# Mutating a Minibinder Against a Gordonia araii ESAT-6-like Protein

The target was an ESAT-6-like protein from Gordonia araii.

Target sequence: MVMGDNLNVDRSALLHAADRFEEIAEEIRSRVDSLTKESEHLFETWVGGKAVDRFRPGVEDWTISARALTDRLEYIAKNLVGSANAYQNQEDSNTAALRTSTRPTYLNLDV

Starting binder sequence: MSKEEKKEEKEEKKERKLKARKKIRKDMKDVMETLLHMEAVVRKKLPDKAEREQALILIDQMFKKIEKGLKILEEELDED

Structure prediction before any mutation:
Amino acid sequence: MVMGDNLNVDRSALLHAADRFEEIAEEIRSRVDSLTKESEHLFETWVGGKAVDRFRPGVEDWTISARALTDRLEYIAKNLVGSANAYQNQEDSNTAALRTSTRPTYLNLDV
Amino acid sequence: MSKEEKKEEKEEKKERKLKARKKIRKDMKDVMETLLHMEAVVRKKLPDKAEREQALILIDQMFKKIEKGLKILEEELDED
Repeated sequence: MVMGDNLNVDRSALLHAADRFEEIAEEIRSRVDSLTKESEHLFETWVGGKAVDRFRPGVEDWTISARALTDRLEYIAKNLVGSANAYQNQEDSNTAALRTSTRPTYLNLDV
Repeated sequence: MSKEEKKEEKEEKKERKLKARKKIRKDMKDVMETLLHMEAVVRKKLPDKAEREQALILIDQMFKKIEKGLKILEEELDED
């Protein structure tokens, strides 16, 4: 086991992190999709002009970056789930067993 | 179309441009805020150093591209 804020992990923490990365990836995807559609509306009503011509390639640039980032986040989330499964063999033992009291969700406490 | 109808059409077009610009600016800032939130989560919750560094690079790259677009947008979009 490794100590520290970034390395203080157990199965629950890894699964919570994976959940957070998937949620953030979806939020970015949704916001960028909306931004791209709004930009296309802008271009349909405005033709020409120096700022529009410079802005249009920027839409393509950040769209490409958003896909790379969201793809990477989904990959990271899958790796975290895989790590959580491997980590299960090192379990937080007896204290975790005593927590069978059905407090169902500490899942949303990490962020 | 009469001269009066053309004047009203011109004013309506200007108003739509302003609305579209304001919404795009807001959405760009929302993306930037989401990226800052993601940066914090990556730094705090991602244990693997190599994955963490790669994710932070992608976040920074996207942040800078959005920031550049916002700067261009604030330089006023011309219509014609």

All structures and outcomes described here were computed rather than measured, and real binding may differ.

## Trial 1: E51A+R52Q

In the binder's second helix, E51 hydrogen-bonded to target N79, while R52 had no steady contact with the target. Judged against the starting design, E51A+R52Q conferred essentially no change in predicted binding.

Neither new residue engaged the target, suggesting that the hydrogen bond was dispensable. The starting design remained the running best.

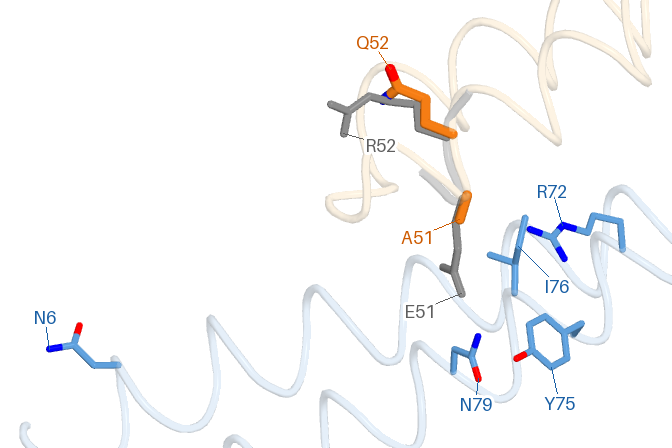
E51A+R52Q near target R72, Y75, I76 and N79, with old side chains in gray, new ones in orange and target residues in blue. Each close-up shows one of several predicted models, with close polar atoms joined by dashes; only those that persist from model to model count as bonds in the text.

## Trial 2: L73P+E79D

Near the end of the same helix, binder L73 grazed target F55, and binder E79 had no lasting contact. The model suggested that L73P+E79D severely hindered recognition of the target.

The variant could not be placed reliably and was dropped. Proline lacks the backbone NH needed for helical hydrogen bonding, so a disrupted helix was a plausible cause, although L73P was not tested alone.

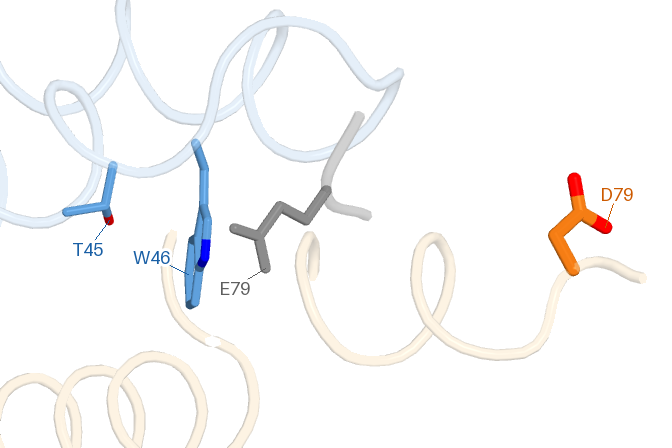
E79D, laid onto the earlier design's pose, with target T45 and W46.

## Trial 3: V42Y+L73V

Binder V42, in the first helix, rested against target F21, while binder L73 lay at the edge of target F55. Should V42Y+L73V be made, the prediction ran, recognition would deteriorate sharply.

No dependable binding arrangement emerged, so contacts could not explain the loss. Tyrosine may have been too bulky beside target F21, and valine is less favorable in a helix than leucine. Neither mutation was kept.

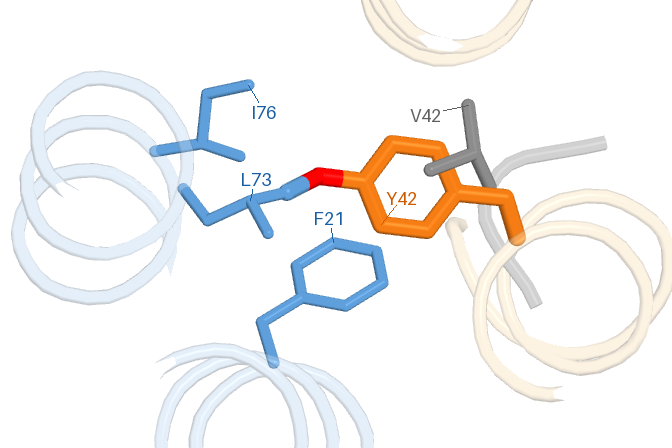
V42Y with target F21, L73 and I76.

## Trial 4: K17R+M62L

Binder K17, in the first helix, lay against target W46, and binder M62, in the second, touched target I28, S65 and A66. The predicted binding outcome for K17R+M62L, compared with the running best, was a gain.

Binder R17 had no steady contact, whereas L62 kept target S65 and A66 and exchanged I28 for W62. Elsewhere, binder T34 lost its hydrogen bond to target E27. Leucine, less flexible than methionine, may have fitted this largely nonpolar site better, though the mutations were not separated. Both were carried forward.

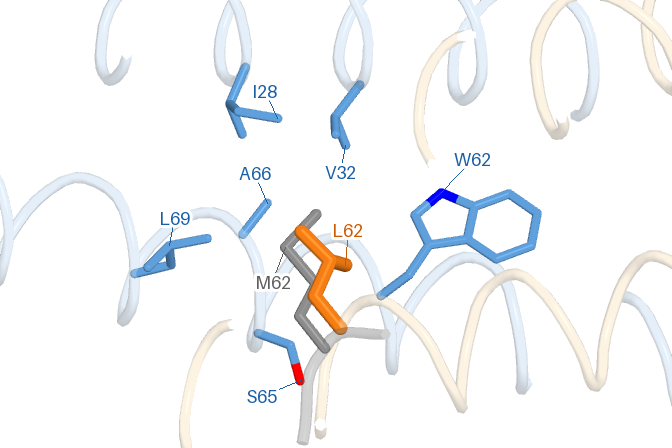
M62L among target I28, W62, S65 and A66.

## Trial 5: L62Q+E76T

The binder's new L62 sat against target W62, S65 and A66, and its E76, farther along the helix, touched target W46 and A51. The L62Q+E76T variant showed greatly reduced binding in the prediction.

Binder T76 preserved the old contacts, but Q62 retained only target A66. Along the first helix, binder R16 and R17 reached target T45, while binder K23 lost its salt bridge to target E38 and binder M28 left target F55. Burying a polar amide at position 62 was the likelier cause. The pair was discarded.

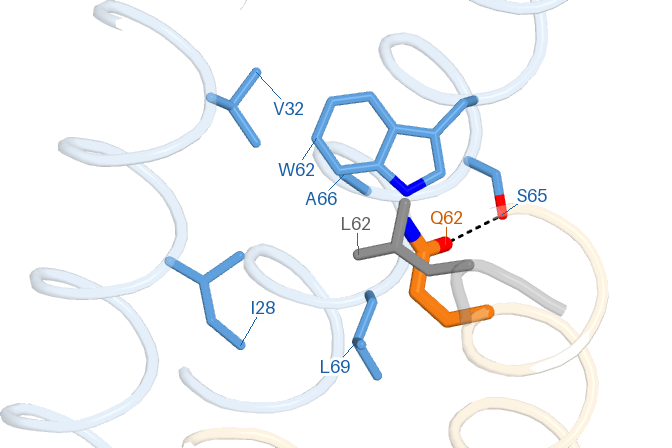
L62Q among target I28, W62, S65 and A66.

## Trial 6: I24L+E76H

Binder I24, in the first helix, contacted target L35, E38 and L42, and binder E76 lay against target W46 and A51. As far as predicted binding went, I24L+E76H was neutral.

Binder L24 traded target L42 for F55 and formed a backbone hydrogen bond to target E38, while binder H76 kept the glutamate's partners. Exchanging similarly sized hydrophobic residues apparently rearranged the packing without improving it. The running best stood.

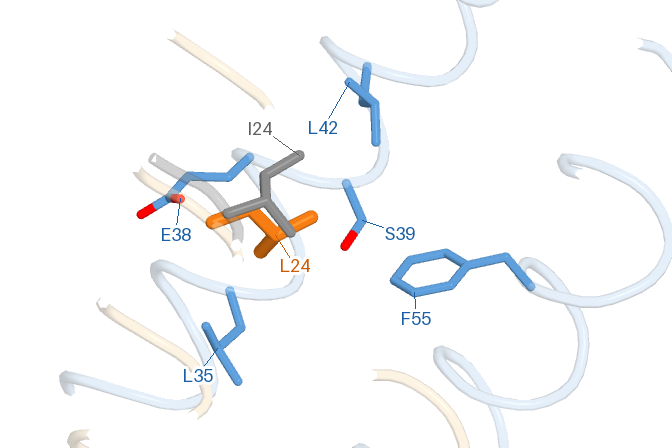
I24L with target L35, E38, L42 and F55.

## Trial 7: R21L+M38L

In the binder's first helix, R21 had no steady target contact, while M38 nestled among target I24, I28, L69 and L73. Judged against the running best, R21L+M38L conferred improved predicted binding.

Binder L21 now met target L42 and W46, and binder L38 exchanged target I28 for F21. Binder T34 regained its hydrogen bond to target E27, although binder L35 lost contact with target I28. Covering more nonpolar surface at position 21, a better fit at 38, or both could explain the gain. This variant became the running best.

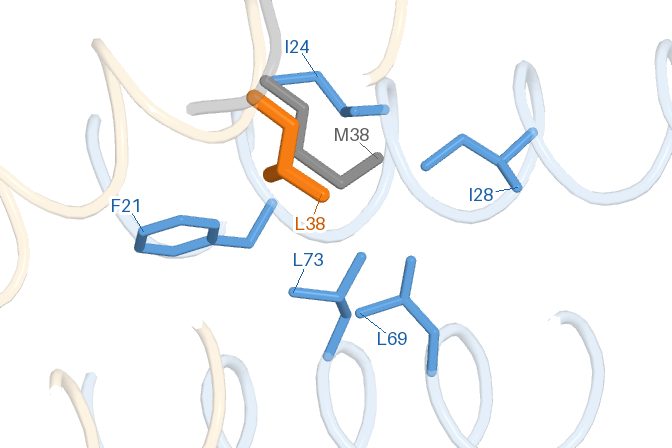
M38L among target F21, I24, I28, L69 and L73.

## Trial 8: E51L+I72L

In the binder's second helix, E51 hydrogen-bonded to target N79, and I72 touched target A51, R54 and F55. The model suggested that E51L+I72L did not appreciably affect recognition.

Binder L51 lay against target Y75, I76 and N79, but binder L72 kept only target R54. Packing gained at one site may have offset packing lost at the other. Neither mutation was adopted.

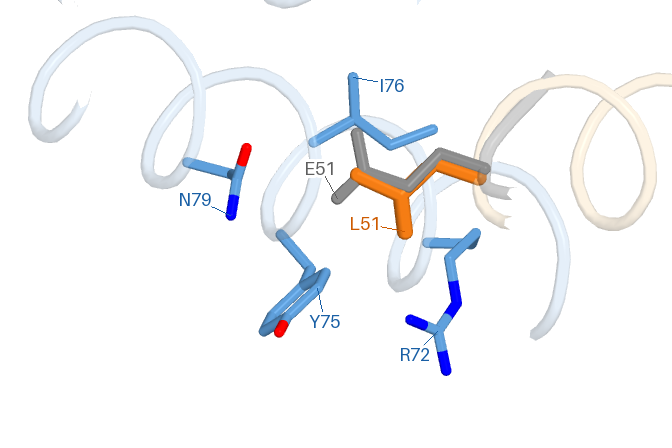
E51L with target R72, Y75, I76 and N79.

## Trial 9: R17L+I66F

In the running best, binder R17 leaned on target W46, and binder I66, in the second helix, on target W62. With R17L+I66F, recognition was expected to continue essentially unaltered.

Binder L17 added target L42 and binder F66 added target L35, but the hydrogen bonds from binder T34 to target R31 and from binder K65 to target S65 disappeared. These changes may have cancelled out, and the pair was set aside.

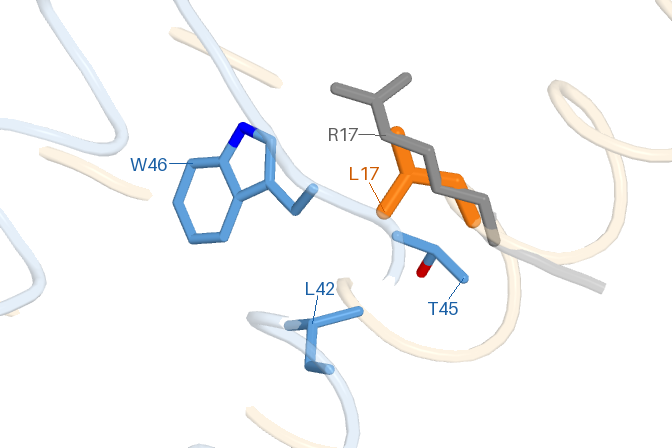
R17L with target L42, T45 and W46.

## Trial 10: R17L+L58F

Binder R17 touched target W46, while binder L58, in the second helix, contacted target A68, L69 and R72. The predicted binding outcome for R17L+L58F, relative to the running best, was a wash.

Binder L17 again reached target L42, and binder F58 kept the leucine's partners. Target S65 hydrogen-bonded to the backbone of binder L62 instead of to K65. The aromatic ring seemed to fit without finding anything new, and the running best was retained.

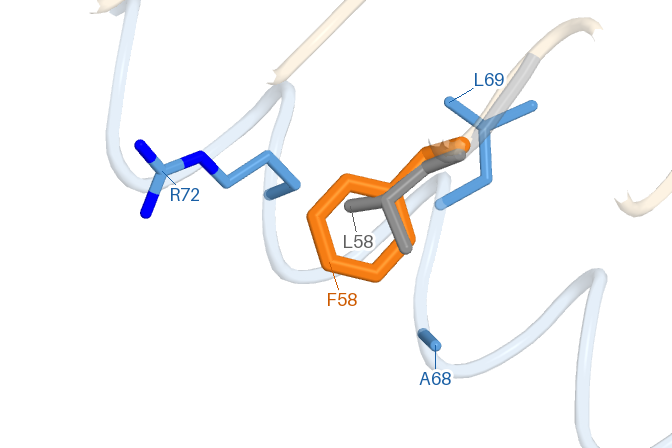
L58F with target A68, L69 and R72.

## Trial 11: H37E+Q54L

Binder H37, in the first helix, hydrogen-bonded to target R20 and touched target I24. Binder Q54, in the second, only brushed target R72. The H37E+Q54L variant showed about the same predicted binding.

Despite its complementary charge, binder E37 scarcely reached target R20. Binder L54 settled against target R72, which also formed a salt bridge with binder E51, perhaps compensating for the loss at position 37. The pair was not kept.

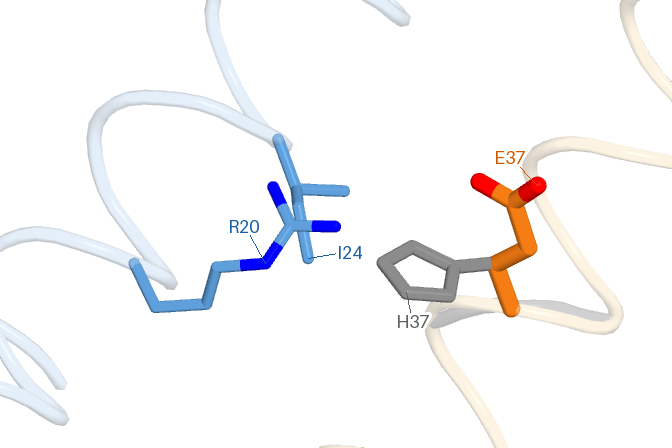
H37E with target R20 and I24.

## Trial 12: P47Q+K65E

P47, in the binder's loop, touched target L80. Binder K65, in the second helix, lay along target D61, W62 and S65 and hydrogen-bonded to the serine. For modelled binding, P47Q+K65E was neutral.

Binder Q47 had no lasting contact, while E65 kept the hydrogen bond and still touched target D61 and W62. Tolerance of a charge reversal beside an aspartate suggested that the lysine's charge mattered little. The running best was unchanged.

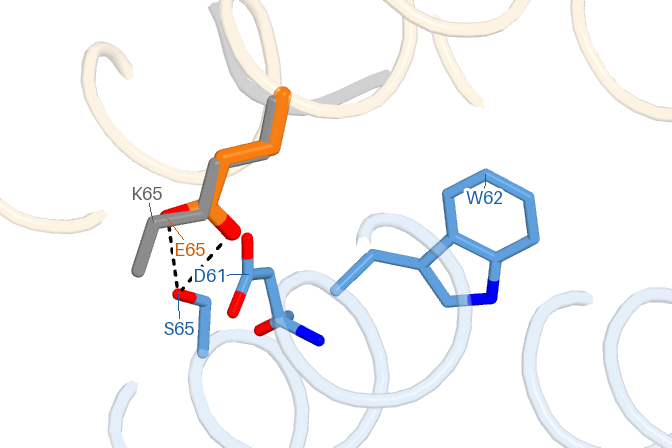
K65E with target D61, W62 and S65.

## Trial 13: K65H+I66V

Binder K65 and I66 both touched target W62, with the lysine also engaging target D61 and S65. Judged against the running best, K65H+I66V conferred no clear change in predicted binding.

Binder H65 kept the hydrogen bond to target S65 and added one to the backbone of target D61. Binder V66 still reached target W62, though binder L73 slipped away from target W46. Both mutated positions appeared accommodating, but neither mutation was carried forward.

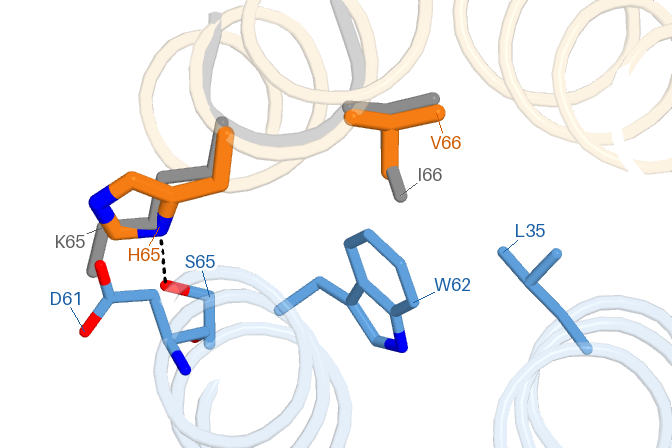
K65H+I66V with target L35, D61, W62 and S65.

## Trial 14: L73A+E76K

In the running best, binder L73 contacted target W46 and F55, and binder E76 contacted target W46 and A51. The model suggested that L73A+E76K left recognition much as it was, and the pair was not adopted.

Binder A73 only grazed target F55, binder K76 kept target W46, and binder L21 lost target L42. Since helix-friendly alanine was tolerated here, the losses in trials 2 and 3 probably reflected backbone effects or the accompanying mutations more than missing leucine contacts.

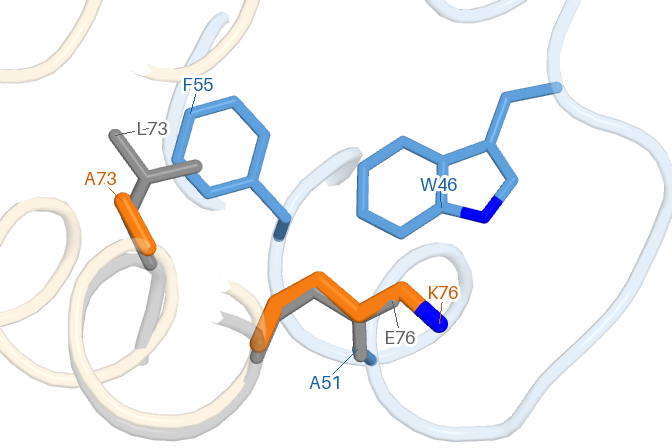
L73A+E76K with target W46, A51 and F55.

## Trial 15: R17T+A20S

In the binder's first helix, R17 rested on target W46 and A20 skimmed target L42. Were R17T+A20S made, recognition was predicted to stay about the same.

Binder T17 kept target W46 and hydrogen-bonded to target T45, while binder S20 remained at the fringe of target L42. A hydrogen bond at the edge of an interface competes with water, which may explain the lack of benefit. The running best stayed in place.

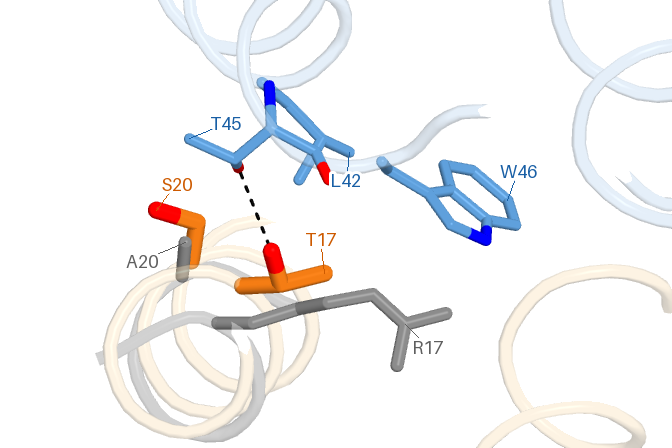
R17T+A20S with target L42, T45 and W46.

## Trial 16: D27Y+T34S

Midway along the first helix, binder D27 lightly touched target S34 and L35. Binder T34 hydrogen-bonded to target E27 and R31 and lay against target E27 and I28. The computed binding outcome for D27Y+T34S was a draw with the running best.

Binder Y27 spread over target S34, L35 and E38. Binder S34 preserved the threonine's hydrogen bonds but not its packing, and binder D30 exchanged its salt bridge with target R31 for a backbone hydrogen bond. Gains and losses plausibly balanced, and the pair was left out.

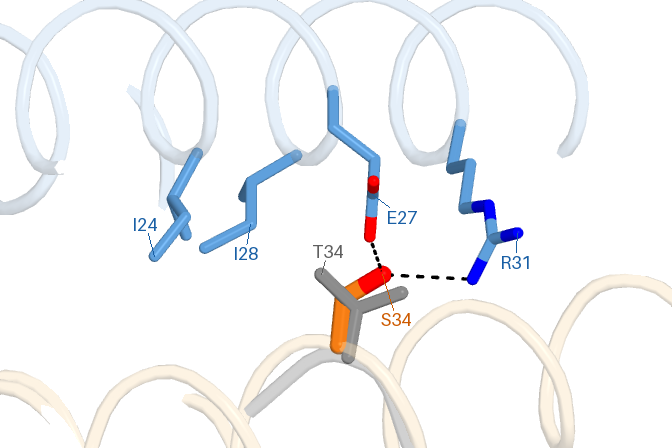
T34S with target I24, E27, I28 and R31.

## Trial 17: I59T+G69Y

In the binder's second helix, I59 contacted target L69, while G69 made only glancing contact with target F55 and W62. As far as predicted binding went, I59T+G69Y was neutral.

Binder Y69 covered target F55, P57, G58, D61 and W62 and hydrogen-bonded to the aspartate. However, binder T59 scarcely reached target L69, and binder K65, I72 and L73 each lost some packing. The tyrosine may have gained its contacts at its neighbors' expense. The pair was not retained.

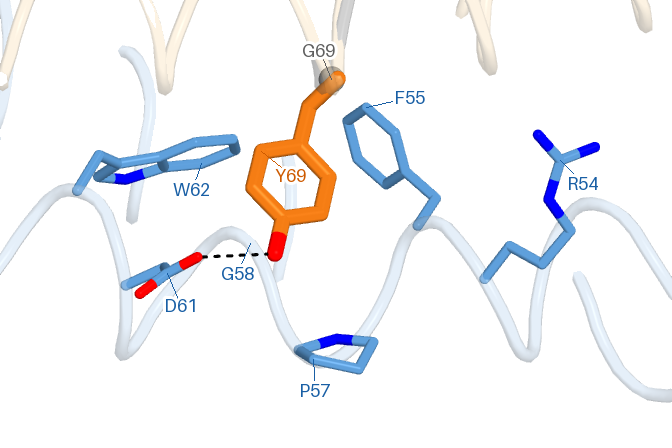
G69Y with target F55, P57, G58, D61 and W62.

## The resulting design

The best design overall came from trial 7 and carried K17R+R21L+M38L+M62L. It was predicted to bind far better than the starting design, with a confidently modelled interface.

Final binder sequence: MSKEEKKEEKEEKKERRLKALKKIRKDMKDVMETLLHLEAVVRKKLPDKAEREQALILIDQLFKKIEKGLKILEEELDED

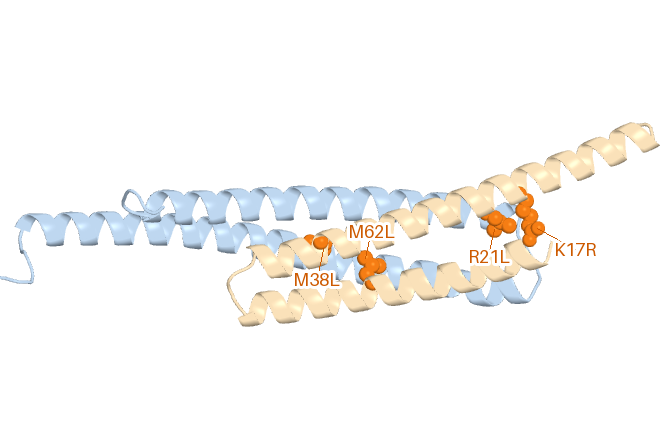
The whole final complex, with the target in pale blue, the binder in pale orange and the side chains that differ from the start as orange spheres.

## What this target wants from a binder

The predictions favored medium-sized nonpolar side chains along both binder helices. Leucine was favored at binder position 21 against target L42 and W46, at 38 among target F21, I24, L69 and L73, and at 62 against target W62, S65 and A66. Each arrived with another mutation, so their individual contributions remained unresolved. Binder I24, M28, V31, V41, V42, L46, L58, I59, I66 and I72 supplied much of the remaining hydrophobic face.

Polar contacts bordered that face: acidic binder D30 and E75 paired with target R31 and R54, respectively, and binder T34 hydrogen-bonded to target E27 and R31. Binder positions 17, 51, 65 and 76 accepted varied chemistry, and variants with aromatic residues at 27, 58, 66 or 69 brought no net predicted gain.

The predictions argued against a polar residue at binder position 62, proline in the helix at 73 and, more tentatively, a bulky ring at 42, although each was seen only alongside a second mutation. Overall, they favored intact helices presenting closely fitting aliphatic side chains to the target's nonpolar surface.